User: The target is the aliphatic sulfonates import ATP-binding protein SsuB.
Target sequence: MVIARSLIANPGIILMDEPNRGLDNETALQIDLLIADLWQKLQSTVILVTHNIDQAIFLGSDIYIMGGKPARIVQHFKVPIGFPRTRETKRSREFLDLGGQIEEYLYQL
Starting minibinder: MKIIEKIKELIKKLEDSGDDDEVVQILIAILKVILDILEKEGEDFFSNPHEIAFLVPGTDDDDEKNDEILEKLIAYLNEFFSEILSN

Co-folded model of the target and the binder:
């Protein structure tokens, strides 16, 4: 089980670290769908920490790119995709374009 | 707001420690983003959901190191938020 260790003890903030890691593609998608649905119902603030670009886009509204030595915020992307997030979201132009944009940015670092 | 001052104190403590550890530097950067949002929104922060993703650098070749960094970072954030939100 690679799902993040813990939720915040108080309502309103949820912390996650790559909750679908180590799963096959279909199972990982189902976990991401479940997470997105649950957080929408809870109306909570979610802080996701991840190495996975697709997950950051699928679950996030704001993506902060970390880099450098020492580590710092080097870029900020807004996700132009509304909620709910669905299976079709990962095929959308907006998702794929942002993914490519972030990949190209990271490659040039 | 007491949370804002607590975050500022933690950032200063971490910066003053001189700790160049990668996890500590990532934590400082995250706390600064959260502080900026809190200063702009004030009490509205807790009434508005936020979906914030921090994309942390890693390599495909070192999954153990990447996992260790994330685990430590989540533990620090969880401990901090549990403490300040419970008080």
């Amino acid at each position: 089980m690679v799902i993040a260790r813990s939720l915040i003890a108080n309502p309103g903030i949820i912390l996650m670290d790559e909750p679908n890691r180590g799963l096959d593609n279909e199972t990982a998608l189902q976990i991401d769908l479940l997470i997105a649905d649950l957080w929408q119902k809870l109306q909570s603030t979610v802080i996701l920490v991840t190495h996975n670009i697709d997950q950051a886009i699928f679950l996030g509204s704001d993506i902060y790119i970390m880099g450098g030595k020492p580590a710092r915020i080097v870029q900020h992307f807004k996700v132009p995709i509304g909620f709910p997030r669905t299976r079709e979201t990962k095929r959308s132009r907006e998702f794929l374009d942002l993914g490519g944009q972030i990949e190209e940015y990271l490659y040039q670092l | 707001m007491k949370i804002i001052e607590k975050i500022k104190e933690l950032i200063k403590k971490l910066e003053d420690s001189g700790d160049d550890d990668e996890v500590v530097q990532i934590l400082i950067a995250i706390l600064k983003v959260i502080l900026d949002i809190l200063e702009k929104e004030g009490e509205d922060f807790f009434s508005n959901p936020h979906e914030i993703a921090f994309l942390v650098p890693g390599t495909d070749d070192d999954d153990e190191k990447n996992d260790e960094i994330l685990e430590k970072l989540i533990a620090y954030l969880n401990e901090f938020f549990s403490e300040i939100l419970s008080n």

Advisor: All structures and outcomes here are computed predictions, so experiments might show something different.

User: The first candidate is E51L+P57I+L70I. Binder E51 hydrogen-bonds to target S61 beside W39, P57 rests on target M66, and L70 meets target E18, V49 and H51. These changes would impair predicted recognition. True?

Advisor: True, predicted recognition is impaired, so the starting design remains the template, the best so far. L51 reaches target V46 and L59 but gives up the side-chain hydrogen bond, I57 adds a backbone bond to target M66, and I70 shifts from target E18 to D17. No single culprit stands out.

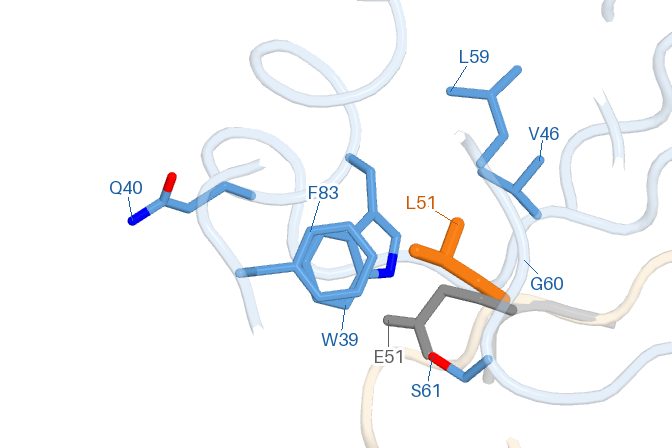
E51L near target W39, V46 and S61, with the old side chain gray, the new one orange and target residues blue. These views use one predicted model apiece and draw its polar contacts as dashes; the text goes by what most predictions agree on, which may be fewer bonds.

User: In Q25S+I30M+G58I, binder Q25 lies against target P70 and A71, I30 against M66, and G58 grazes H51. Is predicted binding tighter or looser?

Advisor: Neither; it is predicted to bind about as well, and the template stays. S25 and M30 keep the same partners, while I58 leans on target H51 without evident benefit.

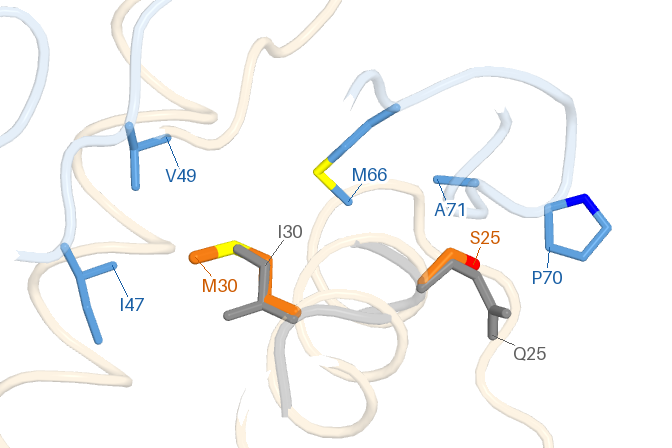
Q25S and I30M near target M66, P70 and A71.

User: Next is L27A+I52L+A53V. Binder L27 has no lasting target contact. On the binder's strand, I52 touches target Y64, and A53 faces target L48, A56 and I63. Is predicted binding diminished?

Advisor: No, it is predicted to be enhanced, and this becomes the template. A27 stays clear of the target, L52 now meets target D62, and V53 keeps its neighbors. Backbone pairing with the target strands on either side persists. Valine favors strands and may fill that hydrophobic space better, though its contribution isn't isolated.

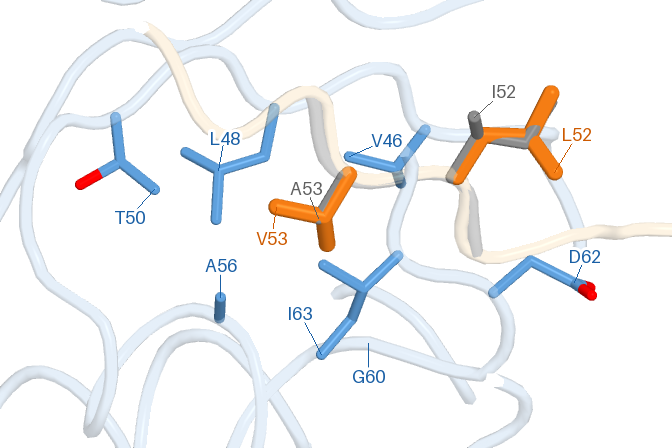
A53V and I52L near target L48, A56, D62 and I63.

User: I need predicted binding at least as good as the template's. Binder V33 touches target Y64 and I73, P49 touches Q43 and S44, and D63 forms a salt bridge with R21. Does V33I+P49N+D63E clear that bar?

Advisor: No, it is predicted to fall short. I33 keeps its partners and N49 hydrogen-bonds to the target S44 backbone, but E63 lets go of target R21. Losing that charge pair, or proline's rigidity, may be the cost.

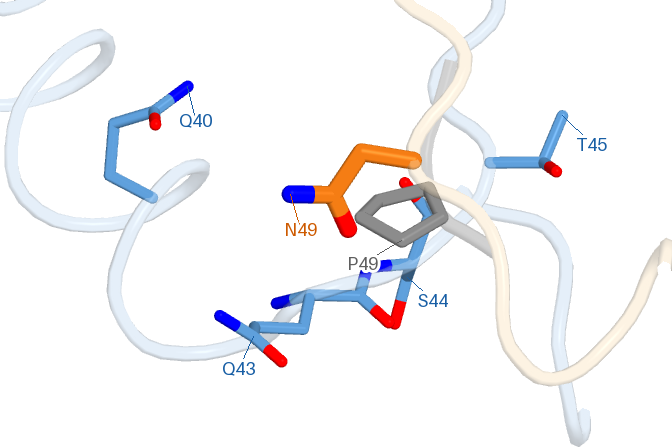
P49N near target Q43, S44 and T45.

User: Binder L55 contacts target T50, H51, I53 and I65, G58 brushes H51, and L70 sits by E18 and V49. With L55I+G58D+L70R, would predicted binding suffer?

Advisor: No, modelled binding improves, making this the template. I55 turns toward target A56 and I63 while keeping I65, and D58 only skims target H51. R70 forms a salt bridge with target E18, despite the nearby positive R21. That pairing and a strand-favoring isoleucine are both plausible contributors.

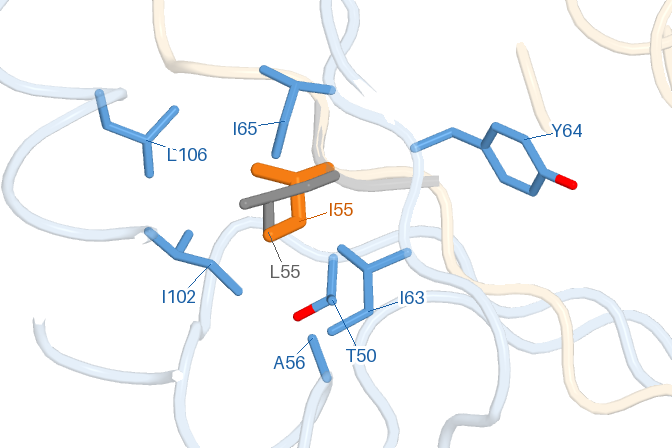
L55I near target T50, A56, I63 and I65.

User: Binder A29 lightly contacts target M66, R72 and I73, L52 pairs through its backbone with V46 and L48, and L77 covers L15. Would you expect A29Y+L52I+L77K to help engagement?

Advisor: No, it should hinder engagement severely, and no reliable bound structure emerges. Tyrosine may crowd the helix face, and lysine may bring charge onto a hydrophobic patch. Isoleucine at 52 is a weaker suspect, since the starting design has it.

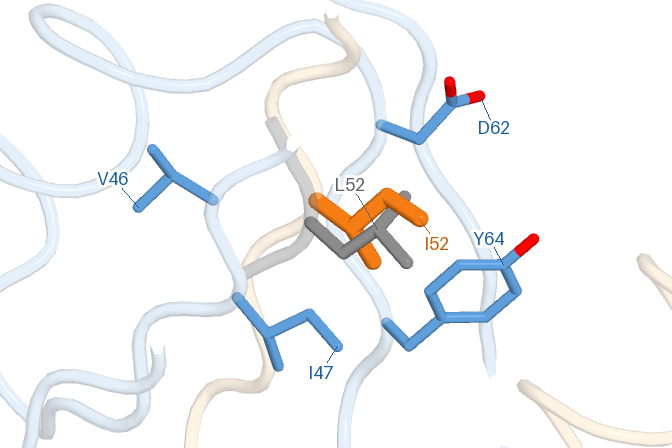
L52I near target V46, I47, D62 and Y64.

User: Binder Q25 touches target P70, E51 lies by W39 and G60 while bonding to S61, and E71 has no persistent contact. Q25N+E51M+E71R would impair predicted recognition. True?

Advisor: Not true; predicted recognition improves, and this is the new template. N25 moves to target A71, R71 grazes target D17, and M51 nestles among target W39, V46, L59 and G60. Flexible methionine may suit this largely nonpolar pocket. Leucine reaches it too in a losing candidate, so either shape or the accompanying changes matter.

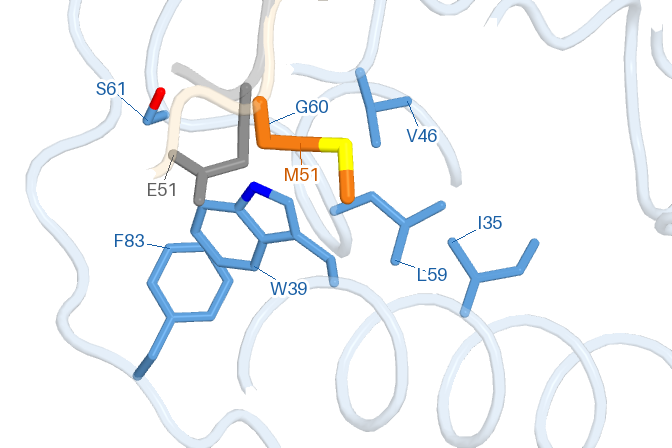
E51M near target W39, V46, L59 and G60.

User: Binder N48 skims target Q43, S44 and T45, P57 rests on M66, and I74 on D17 and V49. Is N48E+P57V+I74V predicted to bind more tightly or more loosely?

Advisor: Much more loosely, by prediction. E48 only brushes target T45, V57 gains a backbone bond to target M66 and touches L106, and V74 trades target V49 for L15. Binder H50 also loses its backbone pairing with target S44, so the strand's end may be fraying.

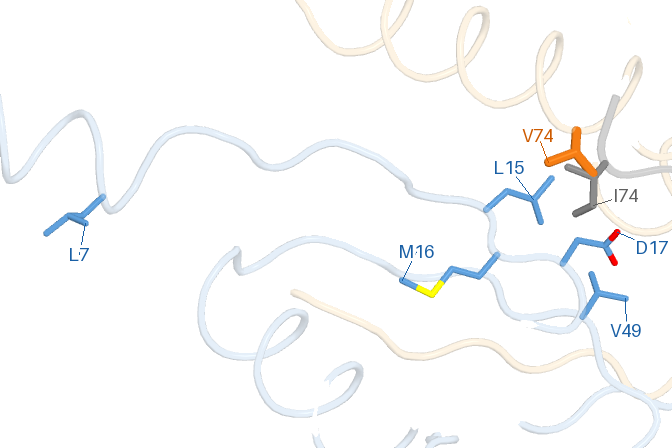
I74V near target L15, D17 and V49.

User: Binder I26 contacts target M66 and A71, F46 grazes Q43, and L85 contacts N10 and I13. Is predicted binding diminished in I26S+F46Y+L85N?

Advisor: No, it is predicted to be about level, and the template stays. S26 loosens its contacts, Y46 still grazes target Q43, and N85 hydrogen-bonds with target N10 and I13. These peripheral sites seem to tolerate polar residues.

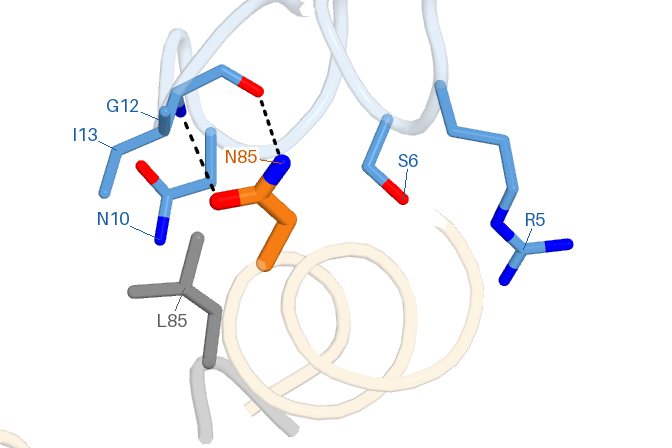
L85N near target N10 and I13, with the old binder laid onto the new pose.

User: Binder I37 makes no regular target contact, P57 meets target M66, and I74 meets D17 and V49. Does I37K+P57V+I74V at least match the template's predicted binding?

Advisor: No, it is predicted to fall short. K37 just reaches target D62 and Y64, V57 again bonds to the target M66 backbone, and V74 again leaves target V49. Two losses now share P57V+I74V, which casts suspicion on the pair without separating them.

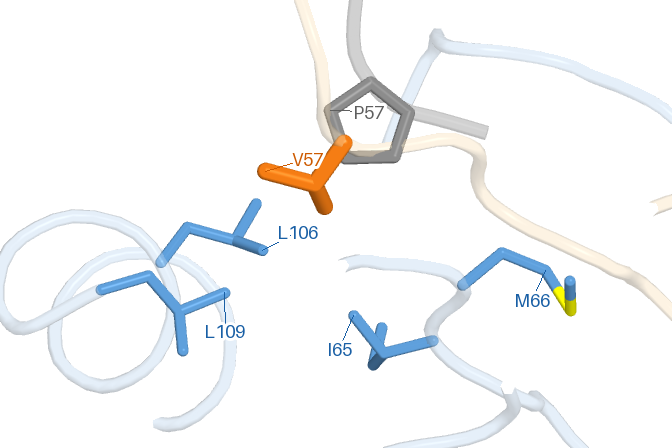
P57V near target M66, L106 and L109.

User: Binder L52 pairs with target V46 and L48, I55 pairs with Y64 and M66, and R71 brushes D17. Would predicted binding suffer with L52S+I55P+R71P?

Advisor: Yes, it is predicted to suffer badly, with no dependable complex. Proline lacks the backbone NH used in strand pairing and helices, so it probably disrupts both the strand at 55 and the helix at 71.

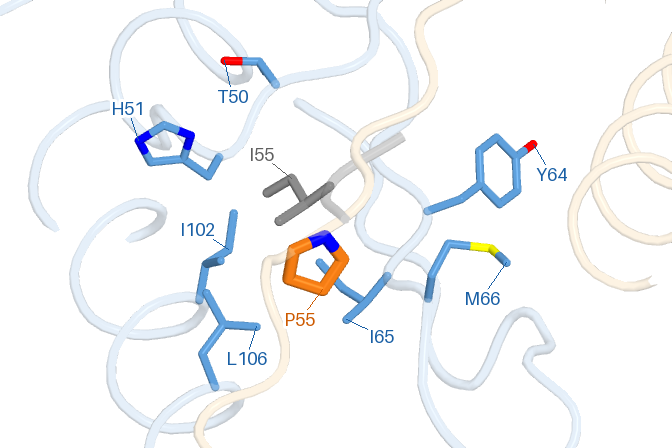
I55P near target Y64, I65 and M66.

User: Binder N48 skims target Q43 through T45, F54 lies against I47 and Y64, and N78 grazes I8 and L15. Would you expect N48S+F54L+N78L to help?

Advisor: No, it should hinder engagement greatly. S48 stays marginal and L78 reaches target R5 and L7. L54 keeps its backbone bonds but swaps target I47 for V49, and binder I30 loses target I47 too. The aromatic ring may hold this hydrophobic cluster together.

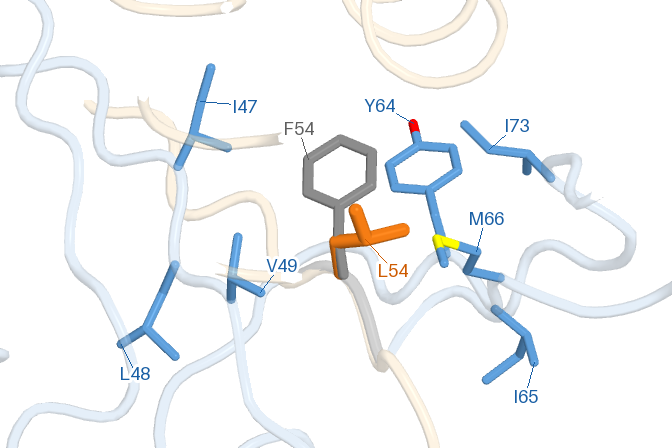
F54L near target I47, V49 and Y64.

User: Binder E22 hydrogen-bonds to the target A71 backbone, L52 touches target Y64, and I55 contacts A56, I63 and I65. E22T+L52H+I55S would impair predicted recognition. True?

Advisor: True, predicted recognition is sharply impaired. T22 loses contact, H52 hydrogen-bonds to target Y64, and S55 retains only target I65 as a packing partner. Both strand residues keep their backbone pairing, which suggests it is insufficient without hydrophobic filling.

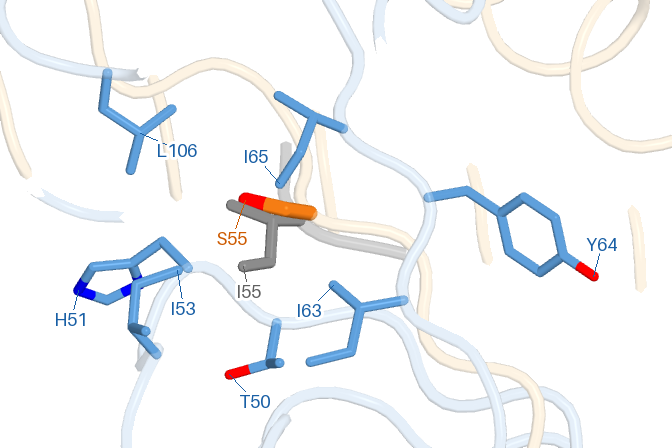
I55S near target I63, Y64 and I65.

User: Binder E22 bonds to target A71, F46 brushes Q43, and R70 forms salt bridges with D17 and E18. Is E22N+F46M+R70F predicted to bind more tightly or more loosely?

Advisor: Far more loosely, in the prediction. N22 loses its hydrogen bond, and M46 skims target N10 and P11. F70 rests on target D17 but cannot balance its charge, so the missing salt bridges are a likely cost.

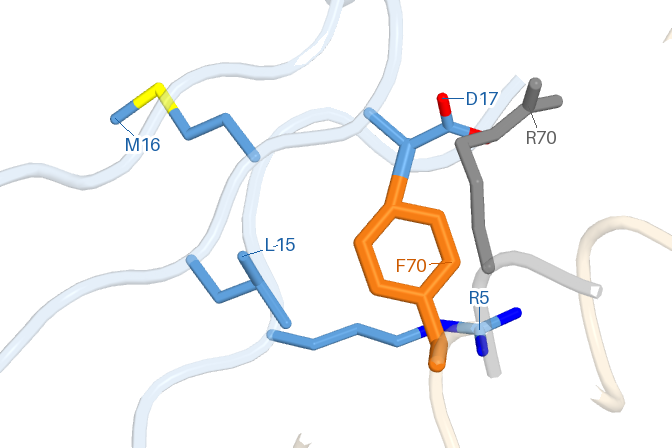
R70F near target L15 and D17, with the old binder laid onto the new pose.

User: E22V+P57G+R70D replaces binder E22, bonded to target A71, P57, resting on M66, and R70, paired with D17 and E18. Is predicted binding diminished?

Advisor: Yes, it is predicted to drop steeply. V22 merely grazes target A71, G57 has only a backbone bond to target M66, and binder V56 loses its pairing with target T50. D70 puts negative charge beside target D17 and E18, probably turning attraction into repulsion.

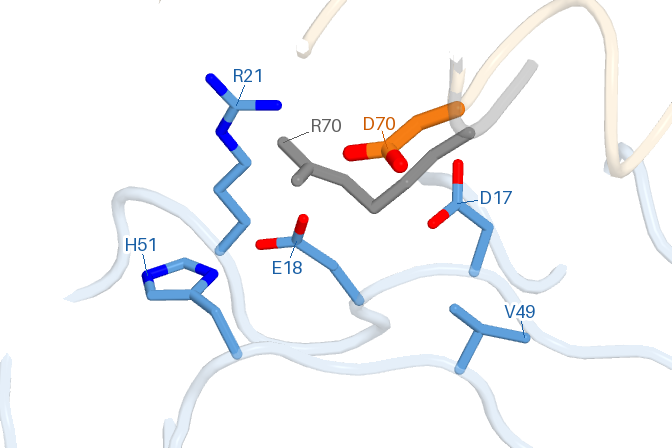
R70D near target D17, E18 and R21.

User: Binder V33 contacts target Y64 and I73, V53 contacts L48 and A56, and I55 contacts A56, I63 and I65. Does V33L+V53M+I55Y at least equal the template's predicted binding?

Advisor: No, it is predicted to be weaker. L33 keeps its partners, M53 extends to target L59 and G60, and Y55 swings toward target H51, I53 and L106. Binder I30 and I34 both lose target I47, so the extra bulk may be displacing their helix.

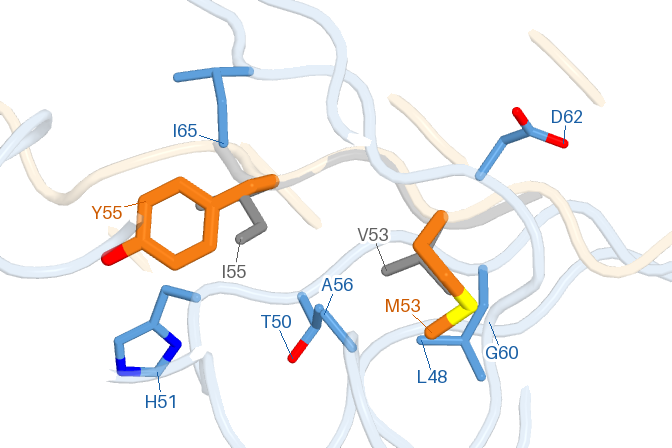
I55Y and V53M near target L48, H51, A56 and I65.

User: Binder N48 skims target Q43 through T45, P49 rests on W39 and Q43, and L52 on Y64. Would predicted binding suffer with N48F+P49E+L52K?

Advisor: Yes, modelled binding suffers heavily. F48 meets target W39 and Q43, E49 only brushes W39 and S61, and K52 forms a salt bridge with target D62. That gain may not repay burying a charge and losing the loop's proline.

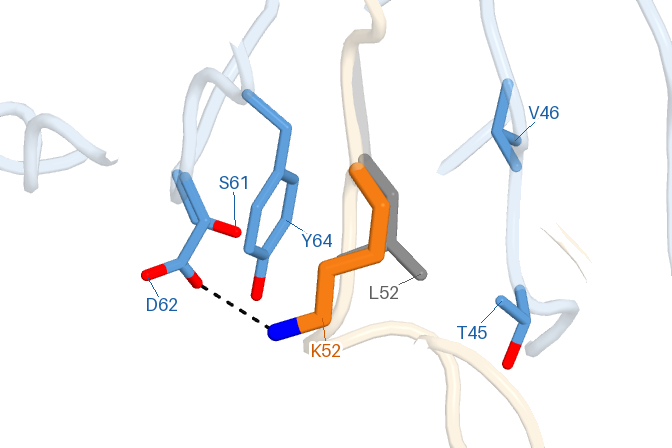
L52K near target D62 and Y64.

User: Binder V33 touches target Y64 and I73, H50 hydrogen-bonds to T45 and pairs with S44 and V46, and L85 touches N10 and I13. Would you expect V33D+H50Y+L85E to help?

Advisor: No, it should hinder engagement badly. D33 hydrogen-bonds to target Y64 but brings charge against I73, probably at a cost. Y50 loses the side-chain bond to target T45 and the pairing with S44, while E85 gains a salt bridge with target R5.

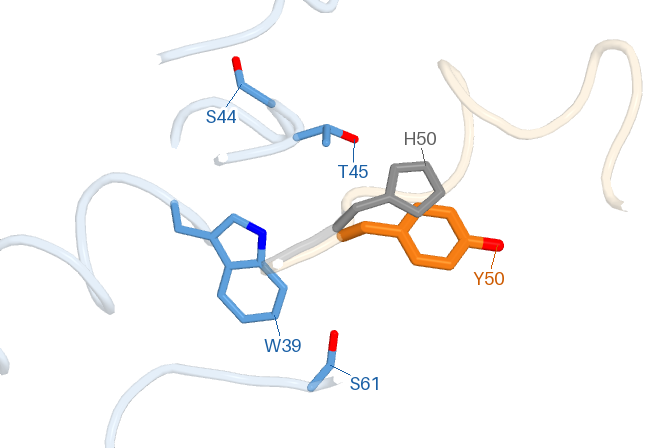
H50Y near target W39, S44 and T45.

User: Which design comes out best, and what does this target want?

Advisor: The best carries L27A+I52L+A53V, L55I+G58D+L70R and Q25N+E51M+E71R. It has a confidently modelled interface and is predicted to bind far better than the start.
Final sequence: MKIIEKIKELIKKLEDSGDDDEVVNIAIAILKVILDILEKEGEDFFSNPHMLVFIVPDTDDDDEKNDEIRRKLIAYLNEFFSEILSN

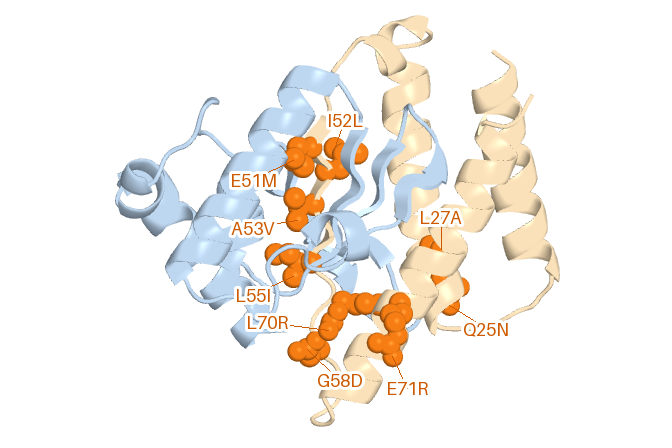
The final complex, with the target pale blue, the binder pale orange and side chains that differ from the start as orange spheres.

The predictions favor a binder strand, residues 50 to 56, pairing with target S44 to T50 on one side and S61 to M66 on the other. Along it they favor H50 against target T45, flexible M51 by target W39, nonpolar L52, compact branched V53 and I55 around target A56, and aromatic F54 against target I47 and Y64, with prolines at 49 and 57 flanking it.

On the binder's helices, they favor small A29 and V33 near target I73, hydrophobic I74 and L77 over target V49 and L15, and positive R70 by target D17 and E18. Binder E22 and D63 appear worth keeping, while 25, 26 and 85 look more forgiving.

They disfavor proline within the strand, polar replacements at 52 and 55, extra bulk at 29, 53 and 55, charge at 33 or 77, and loss of the positive charge at 70. Because every candidate combines changes, each single-position preference remains an inference.